User: The target is CutA, a divalent-cation tolerance protein from Bacillota. Where does this antibody Fv sit on it?

Target: MKYCMIEVAFGIKKEANKAVDELLNKRLVASCQILESNSIWNWKQKREQSKEYIVLMKTQFYLQNKIYNVIKNIHSYECFEFAVFELSSCNEDYLNWIESETNK

Starting Fv: VH: QVQLQQSAAELARPGASVKMSCKASGYTSTDYAIHWIKQRPGQGLEWIGYIFPDDDESEYNQKFRDKTTLTADKSSSTAYMQLSSLTSEDSAVYYCARSELIRHPFEYWGQGTLVTVSA VL: QAVVTQESALTTSPGETVTLTCRSSTGAVTDRRFANWVQEKPDHLFTGLIGGTSNRFPGVPARFSGSLIGDKAALTITGAQTEDEAIYFCALLYRKRLVFGGGTKLTVL

This is the structural model for those sequences.
């Protein structure tokens, strides 16, 4: 069984909060952390900067498509950051907890 | 039924500041954004920015970032917009508008606050 | 620096179907621009009509509908009425910032 962390960037805190609440209620994620960020990138040869909200999710790898669909319905960006990081190692008791919180 | 009541017209001199209000009533949720919009005579609408009154999350049109300050008082369901360093270009009617999400902003509109800047 | 463009004026007659359009300088208008349509009647009376491309707000007459047509957002009035004479604005969402179009003055003669 494979486990992952999923990272998503939101431009709007209320959308991040709504996504976290829905994902936890549907038992698609075991936990979420929301971090404020100062996101910086280049766009059309200008340096752009914006406050964003980074959600880090711990869950089972096979749930990523269901999680993506929930986030897509909430997220207002045309293209949004959704990155899946497979856990190469993690303490077993935490992995057991992830499984228990994401199973019916 | 949601209603937005805006504060009375303002007459001000160049260089002054004004602060106007938008009070929401008749709603069942606190999870709304209040948007602010400028309309000059003979010109269309310009979006100024929004604020969520429950946590002060806000965003500005860059054109207005140094001109405007958006604040809110959650306990009274009132949003505020302050205009600073007034010039004749700031003479306009300013509207507030509300919607449940920023994706459907402009469902309900206030009656507008006229700001007149004259020497 | 997106620019949103609307027809400056359109004329129709009672009972006719008329379509107003909303174009983005950045490319085709998708559902992610969340096009909003607002009606301004005389004496600065603003009423929201459509949000999120096609979602009619409660209380808005069914003759108003929103859609995407080609690369533009569109507001269609099916069976225009004389009280529909107004200025219509669209607004498009770019990430978390909104841009209004210049407005379309609709005349119903």
């Amino acid at each position: 069984m494979k486990y992952c962390m999923i990272e998503v960037a939101f431009g709007i805190k209320k959308e991040a909060n709504k996504a976290v609440d829905e994902l936890l209620n549907k038992r698609l994620v075991a936990s979420c952390q929301i971090l404020e960020s100062n996101s910086i990138w280049n766009w059309k040869q200008k340096r752009e900067q914006s406050k964003e909200y980074i959600v880090l999710m711990k869950t089972q790898f096979y749930l990523q498509n269901k999680i993506y669909n929930v986030i897509k319905n909430i997220h207002s960006y045309e293209c949004f950051e959704f990155a899946v990081f497979e856990l190469s190692s993690c303490n077993e008791d935490y992995l057991n907890w992830i499984e228990s919180e994401t199973n019916k | 039924q949601v209603q937005l009541q805006q504060s009375a017209a303002e007459l001000a001199r160049p260089g002054a500041s004004v602060k106007m209000s938008c009070k929401a009533s008749g709603y069942t949720s606190t999870d709304y954004a209040i948007h602010w919009i400028k309309q000059r005579p003979g010109q269309g609408l310009e979006w100024i920015g929004y604020i969520f009154p429950d946590d002060d999350e806000s965003e500005y049109n860059q054109k207005f970032r140094d001109k405007t300050t958006l604040t809110a008082d959650k306990s009274s369901s009132t949003a505020y917009m302050q205009l600073s360093s007034l010039t004749s270009e700031d003479s306009a009617v300013y509207y507030c508008a509300r919607s449940e999400l920023i994706r459907h902003p402009f469902e309900y509109w206030g009656q507008g606050t006229l700001v007149t800047v004259s020497a | 620096q997106a620019v949103v463009t609307q027809e400056s004026a359109l004329t129709t007659s009672p009972g006719e179907t008329v379509t107003l359009t909303c174009r983005s300088s950045t490319g085709a208008v998708t559902d992610r621009r969340f096009a909003n349509w607002v009606q301004e009647k005389p004496d600065h009376l603003f009423t929201g009509l459509i949000g999120g491309t096609s979602n009619r707000f409660p209380g808005v007459p069914a003759r108003f509908s929103g859609s995407l047509i080609g690369d533009k957002a569109a507001l269609t009035i099916t069976g225009a009425q004389t009280e529909d004479e107004a200025i219509y604005f669209c607004a498009l969402l770019y990430r978390k910032r909104l841009v209004f179009g210049g407005g379309t003055k609709l005349t119903v003669l």

Reply: The site includes the loop and helix from Gly11 to Lys18, strand residues such as Trp41 and Glu52, and the helix end and loop from Lys72 to Phe80. Every structure and outcome here is computed, with no binding measured. Numbering runs sequentially along each chain, and antibody positions are marked VH or VL.

User: What happens with VH Arg103 to Gly, VL Phe34 to Leu and VL Lys96 to Glu?

Reply: Predicted affinity falls, so the starting Fv remains the parent sequence. Originally, the arginine and lysine hydrogen-bond to the target's backbone, and the phenylalanine rests on target Ser76. The variant cannot be placed reliably, so losing those donors is only a possible cause.

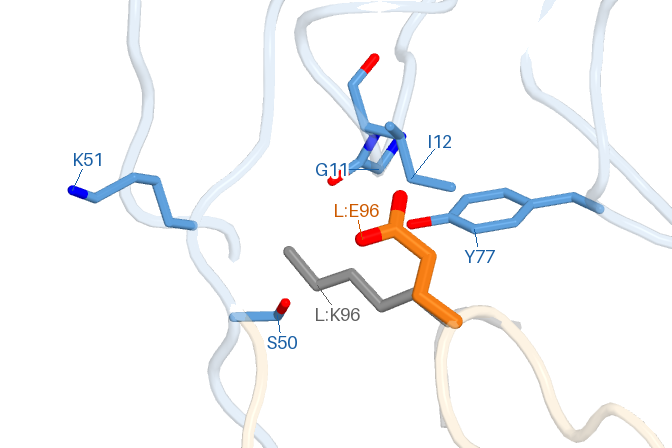
VL Lys96 to Glu, overlaid on the earlier pose near target Gly11, Ile12 and Lys51, with the old side chain gray, the new orange and the target blue. The close-ups each come from a single predicted structure, whose polar contacts are dashed; the discussion ignores those that don't recur across predictions.

User: And VL Arg33 to Lys?

Reply: The modelled interface improves, and the swap is kept. Both side chains form a salt bridge with target Glu78, so the contacts do not explain the gain.

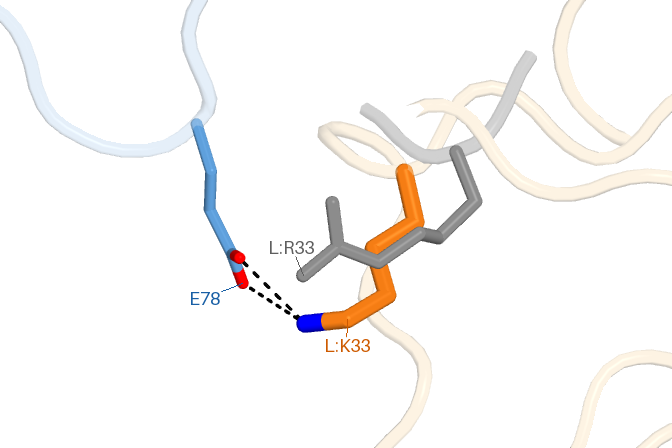
VL Arg33 to Lys beside target Glu78.

User: What about VH Leu101 to Trp with VH His104 to Asp?

Reply: The pair is expected to help and joins the parent sequence. The leucine only grazes target Lys18, and neither the histidine nor either replacement holds a steady contact in this prediction, leaving the reason unclear.

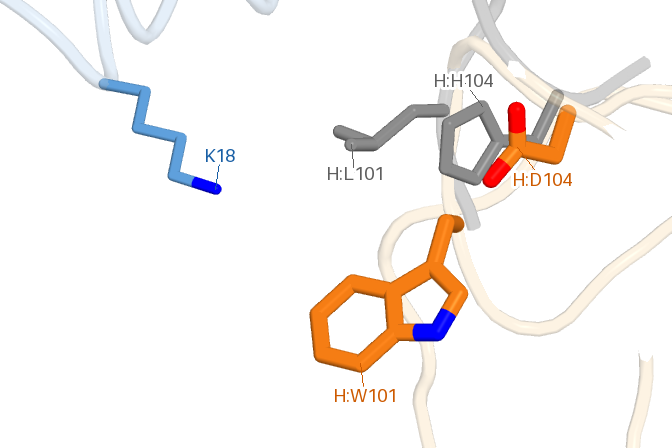
VH Leu101 to Trp and His104 to Asp, with target Lys18.

User: How do VH Asp55 to Pro, Asp56 to Gly and Ile102 to Met fare?

Reply: Predicted affinity rises, and all three carry forward. Methionine lies against target Ile12, whereas the isoleucine by now just brushes target Glu15. VH positions 54 and 55 lose salt bridges to target Lys14, which gains hydrogen bonds from the backbones of VH Asp31 and Glu100. VH position 56 has no stable contact either way. Better hydrophobic packing may contribute, but no swap is isolated.

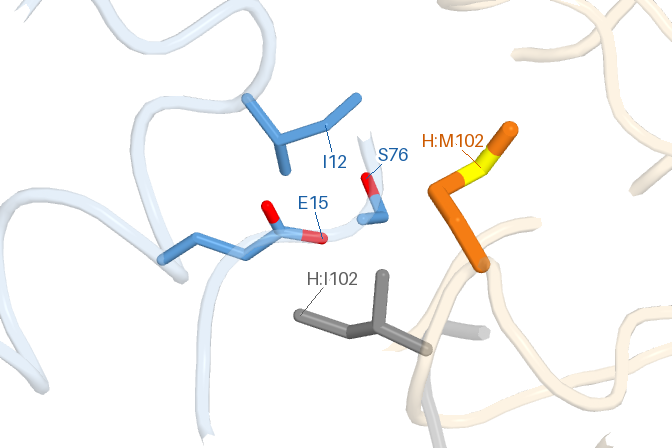
VH Ile102 to Met near target Ile12, Glu15 and Ser76, with the old binder overlaid on the new pose.

User: What does VH Arg103 to Tyr do?

Reply: It is predicted to weaken binding greatly, so arginine stays. Arginine hydrogen-bonds to the backbone of target Lys72, Asn73 and His75; tyrosine keeps only the Asn73 bond and leans on target Ser76. A hydroxyl probably cannot replace a charged group that reaches several carbonyls at a helix end.

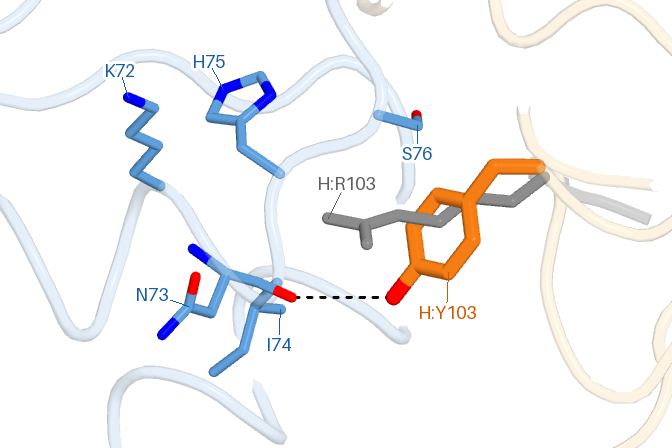
VH Arg103 to Tyr beside target Lys72 through Ser76.

User: And VH Trp101 to Glu, VH Arg103 to Ser and VL Lys96 to Tyr?

Reply: The modelled interface deteriorates sharply, and the parent sequence stands. In it, the tryptophan now covers target Lys14, Glu15 and Lys18, the arginine bonds to the helix end, and the lysine bonds to target Ser50 and the Lys51 backbone. The variant has no dependable placement, and the blame cannot be divided.

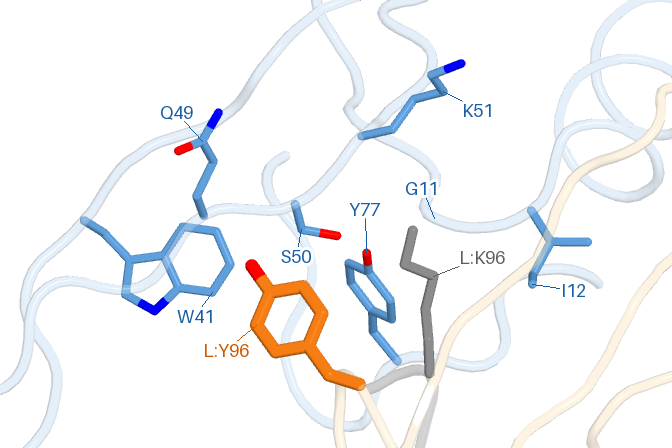
VL Lys96 to Tyr, overlaid on the earlier pose near target Ile12, Ser50, Lys51 and Tyr77.

User: What about VH Asp31 to Glu?

Reply: Predicted affinity is essentially unchanged, and aspartate is retained. Either residue touches target Lys14 and bonds to it through its own backbone, which may make side-chain length unimportant.

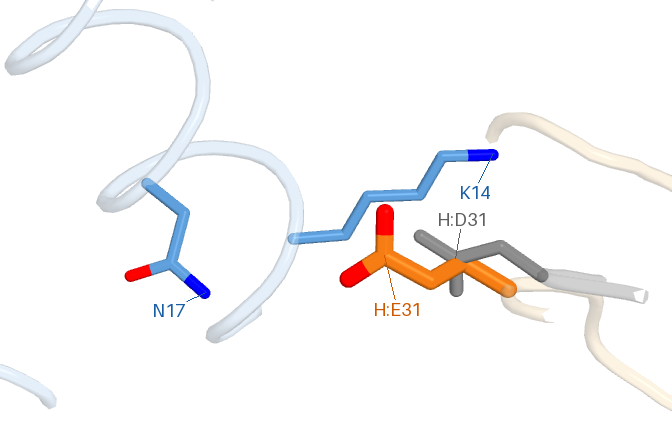
VH Asp31 to Glu near target Lys14 and Asn17.

User: How does a round of VH Trp101 to Gln and VL Arg95 to Val go?

Reply: It is expected to hurt badly and is dropped. It removes both the ring lying on the target helix and an arginine that rests against target Trp41 and Tyr77 while pairing with Glu52. Either loss could matter, but the variant's position is too uncertain to tell.

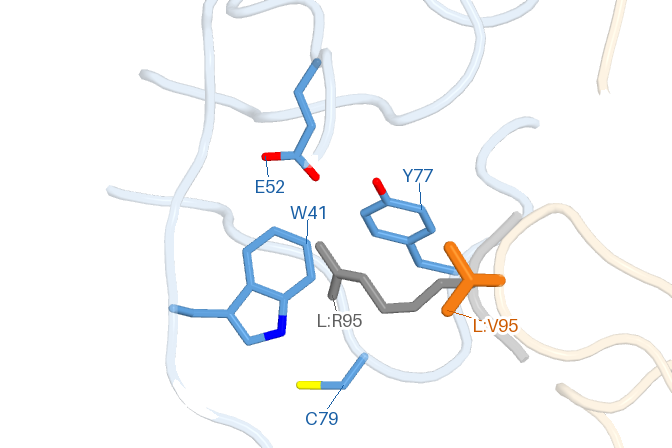
VL Arg95 to Val with target Trp41, Glu52 and Tyr77.

User: And VL Arg97 to Gly?

Reply: Predicted affinity falls steeply, so arginine remains. It only skims target Glu48, and glycine makes no lasting contact. Yet VH Asp31 loses target Lys14 and VH Phe52 loses target Ile12, suggesting an indirect effect, perhaps through a looser loop.

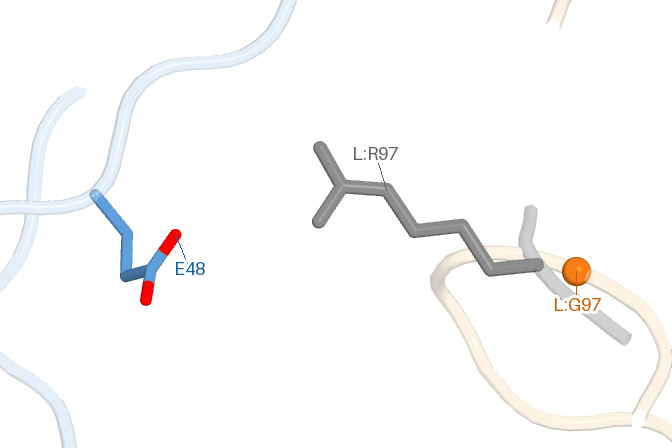
VL Arg97 to Gly near target Glu48.

User: What comes of VH Glu57 to Asp, VL Thr30 to Asp and VL Arg32 to Asp?

Reply: Together they are predicted to impair binding, and none is kept. VH Asp57 trades a bond to the target's Lys13 backbone for a salt bridge with its Lys51. VL Asp30 replaces a hydrogen bond to target Glu78 with a nearby like charge, and VL Asp32 loses the bonds to the backbone of target Lys72, His75 and Tyr77. Repulsion and missing donors plausibly outweigh the new bridge.

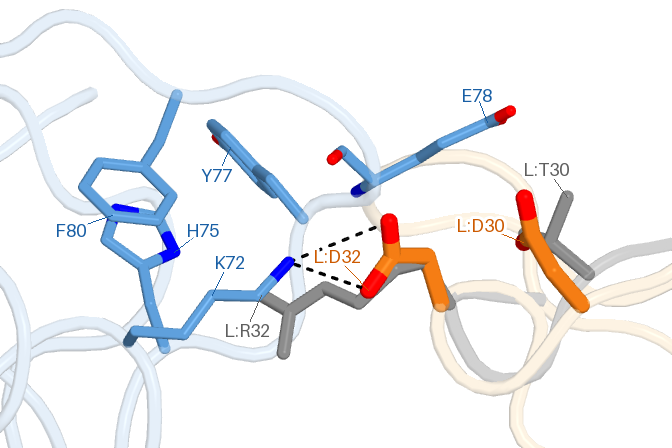
VL Arg32 to Asp and Thr30 to Asp near target Lys72, His75, Tyr77 and Glu78.

User: What about VH Tyr50 to Leu, VH Phe52 to Tyr and VL Leu93 to Ile?

Reply: The modelled interface deteriorates severely, leaving the parent sequence in place. VH positions 50 and 102 lose target Ile12, VH Tyr52 keeps it but loses target Lys14, and VL Ile93 scarcely reaches target Ser76. Thinner packing around Ile12 is a likely cause, though no swap can be singled out.

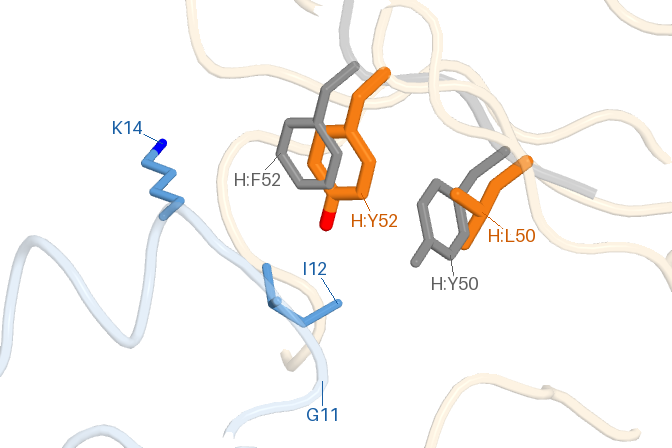
VH Phe52 to Tyr and Tyr50 to Leu near target Gly11, Ile12 and Lys14.

User: And VH Ser29 to Phe, Ser58 to Thr and Glu107 to Asp?

Reply: This round is predicted to strengthen binding and becomes the parent sequence. None of these positions touches the target steadily, before or after. VH Arg103 settles against target Asn73 and Ser76 but loses its bond to the His75 backbone, so any benefit seems indirect.

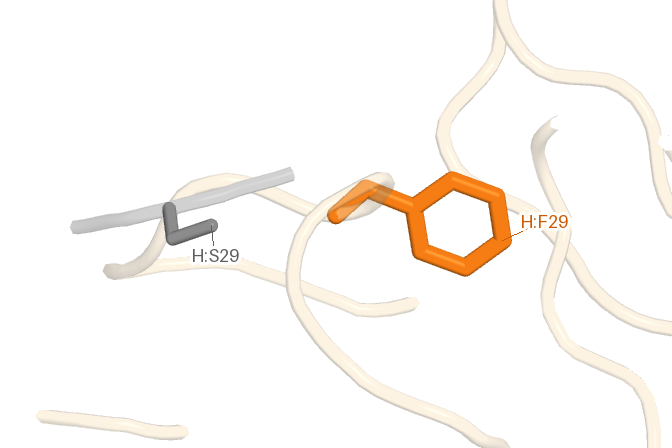
VH Ser29 to Phe, with the old binder overlaid on the new pose and no target residue near enough to draw.

User: What does VH Trp101 to Leu do?

Reply: Predicted affinity falls a long way, so tryptophan stays. Its ring spans target Lys14, Glu15 and Lys18, while leucine hardly reaches the latter two, and VH Glu100 loses its bond to Lys14. This lone swap suggests that a broad ring suits the aliphatic stems of those charged residues.

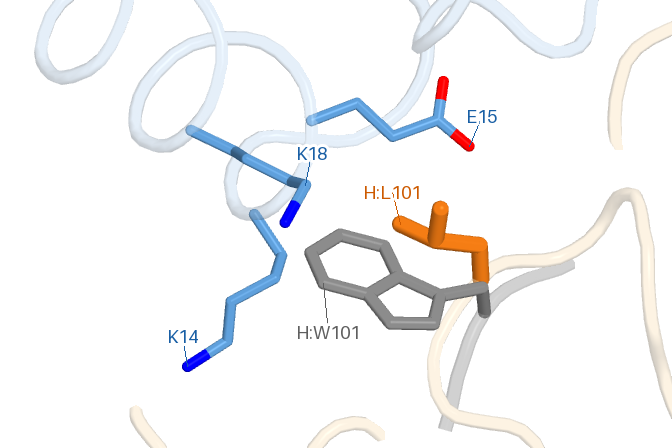
VH Trp101 to Leu beside target Lys14, Glu15 and Lys18.

User: How about VH Met102 to Leu with VL Arg95 to Asp?

Reply: The pair is expected to hurt and is set aside. Leucine still meets target Ile12. Aspartate keeps target Tyr77 and bonds to the Glu78 backbone, but gives up Trp41 and the Glu52 salt bridge. That points to the charge reversal without proving it.

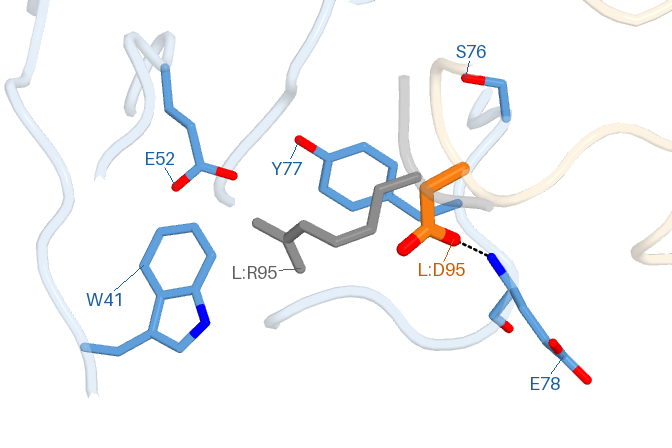
VL Arg95 to Asp near target Trp41, Glu52, Tyr77 and Glu78.

User: And VL Lys33 to Tyr with VL Phe34 to His?

Reply: These are predicted to weaken binding, so neither is adopted. Tyrosine touches target Glu78 without the lysine's salt bridge, while histidine stays on target Ser76 and adds a bond to its backbone. The lost charge pair may cost more than that bond returns.

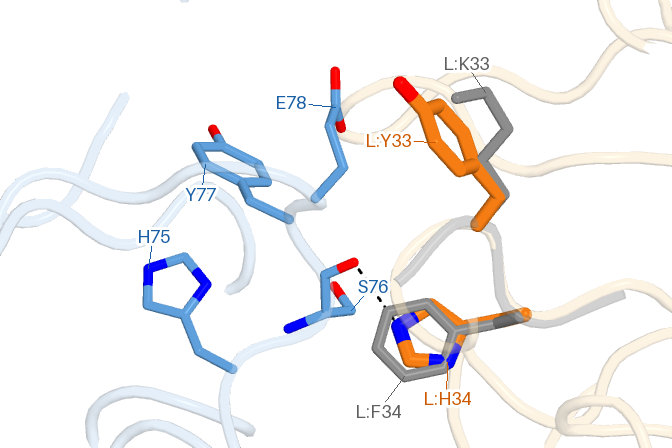
VL Phe34 to His and Lys33 to Tyr beside target His75 through Glu78.

User: Which design is best overall?

Reply: It combines VL Lys33 with VH Phe29, Pro55, Gly56, Thr58, Trp101, Met102, Asp104 and Asp107. Its interface is confidently modelled, and its predicted affinity is far above that of the starting Fv.

Final Fv: VH: QVQLQQSAAELARPGASVKMSCKASGYTFTDYAIHWIKQRPGQGLEWIGYIFPDPGETEYNQKFRDKTTLTADKSSSTAYMQLSSLTSEDSAVYYCARSEWMRDPFDYWGQGTLVTVSA VL: QAVVTQESALTTSPGETVTLTCRSSTGAVTDRKFANWVQEKPDHLFTGLIGGTSNRFPGVPARFSGSLIGDKAALTITGAQTEDEAIYFCALLYRKRLVFGGGTKLTVL

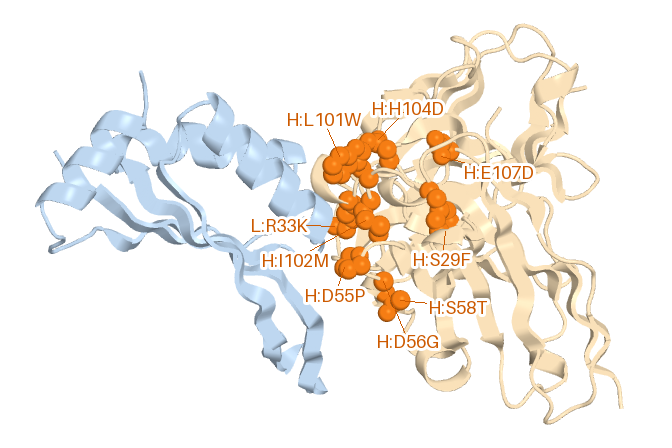
The whole final complex, with the target pale blue, the binder pale orange and side chains changed from the start as orange spheres.

User: What does this target want from a binder?

Reply: The predictions favor a broad aromatic at VH position 101 against target Lys14, Glu15 and Lys18, and hydrophobic side chains such as VH Phe52 and Met102 around target Ile12. VL Phe34 and Leu93 supply packing on target Ser76.

They also favor long, positively charged donors. VH Arg103, VL Arg32 and VL Lys96 reach the target's backbone, while VL Lys33 pairs with target Glu78 and VL Arg95 with target Glu52.

Single swaps argue against leucine at VH 101, tyrosine at VH 103 and glycine at VL 97, even though that last position has little direct contact. Combined swaps suggest, less directly, avoiding acids near target Glu52 and Glu78 and any thinning of the packing around target Ile12.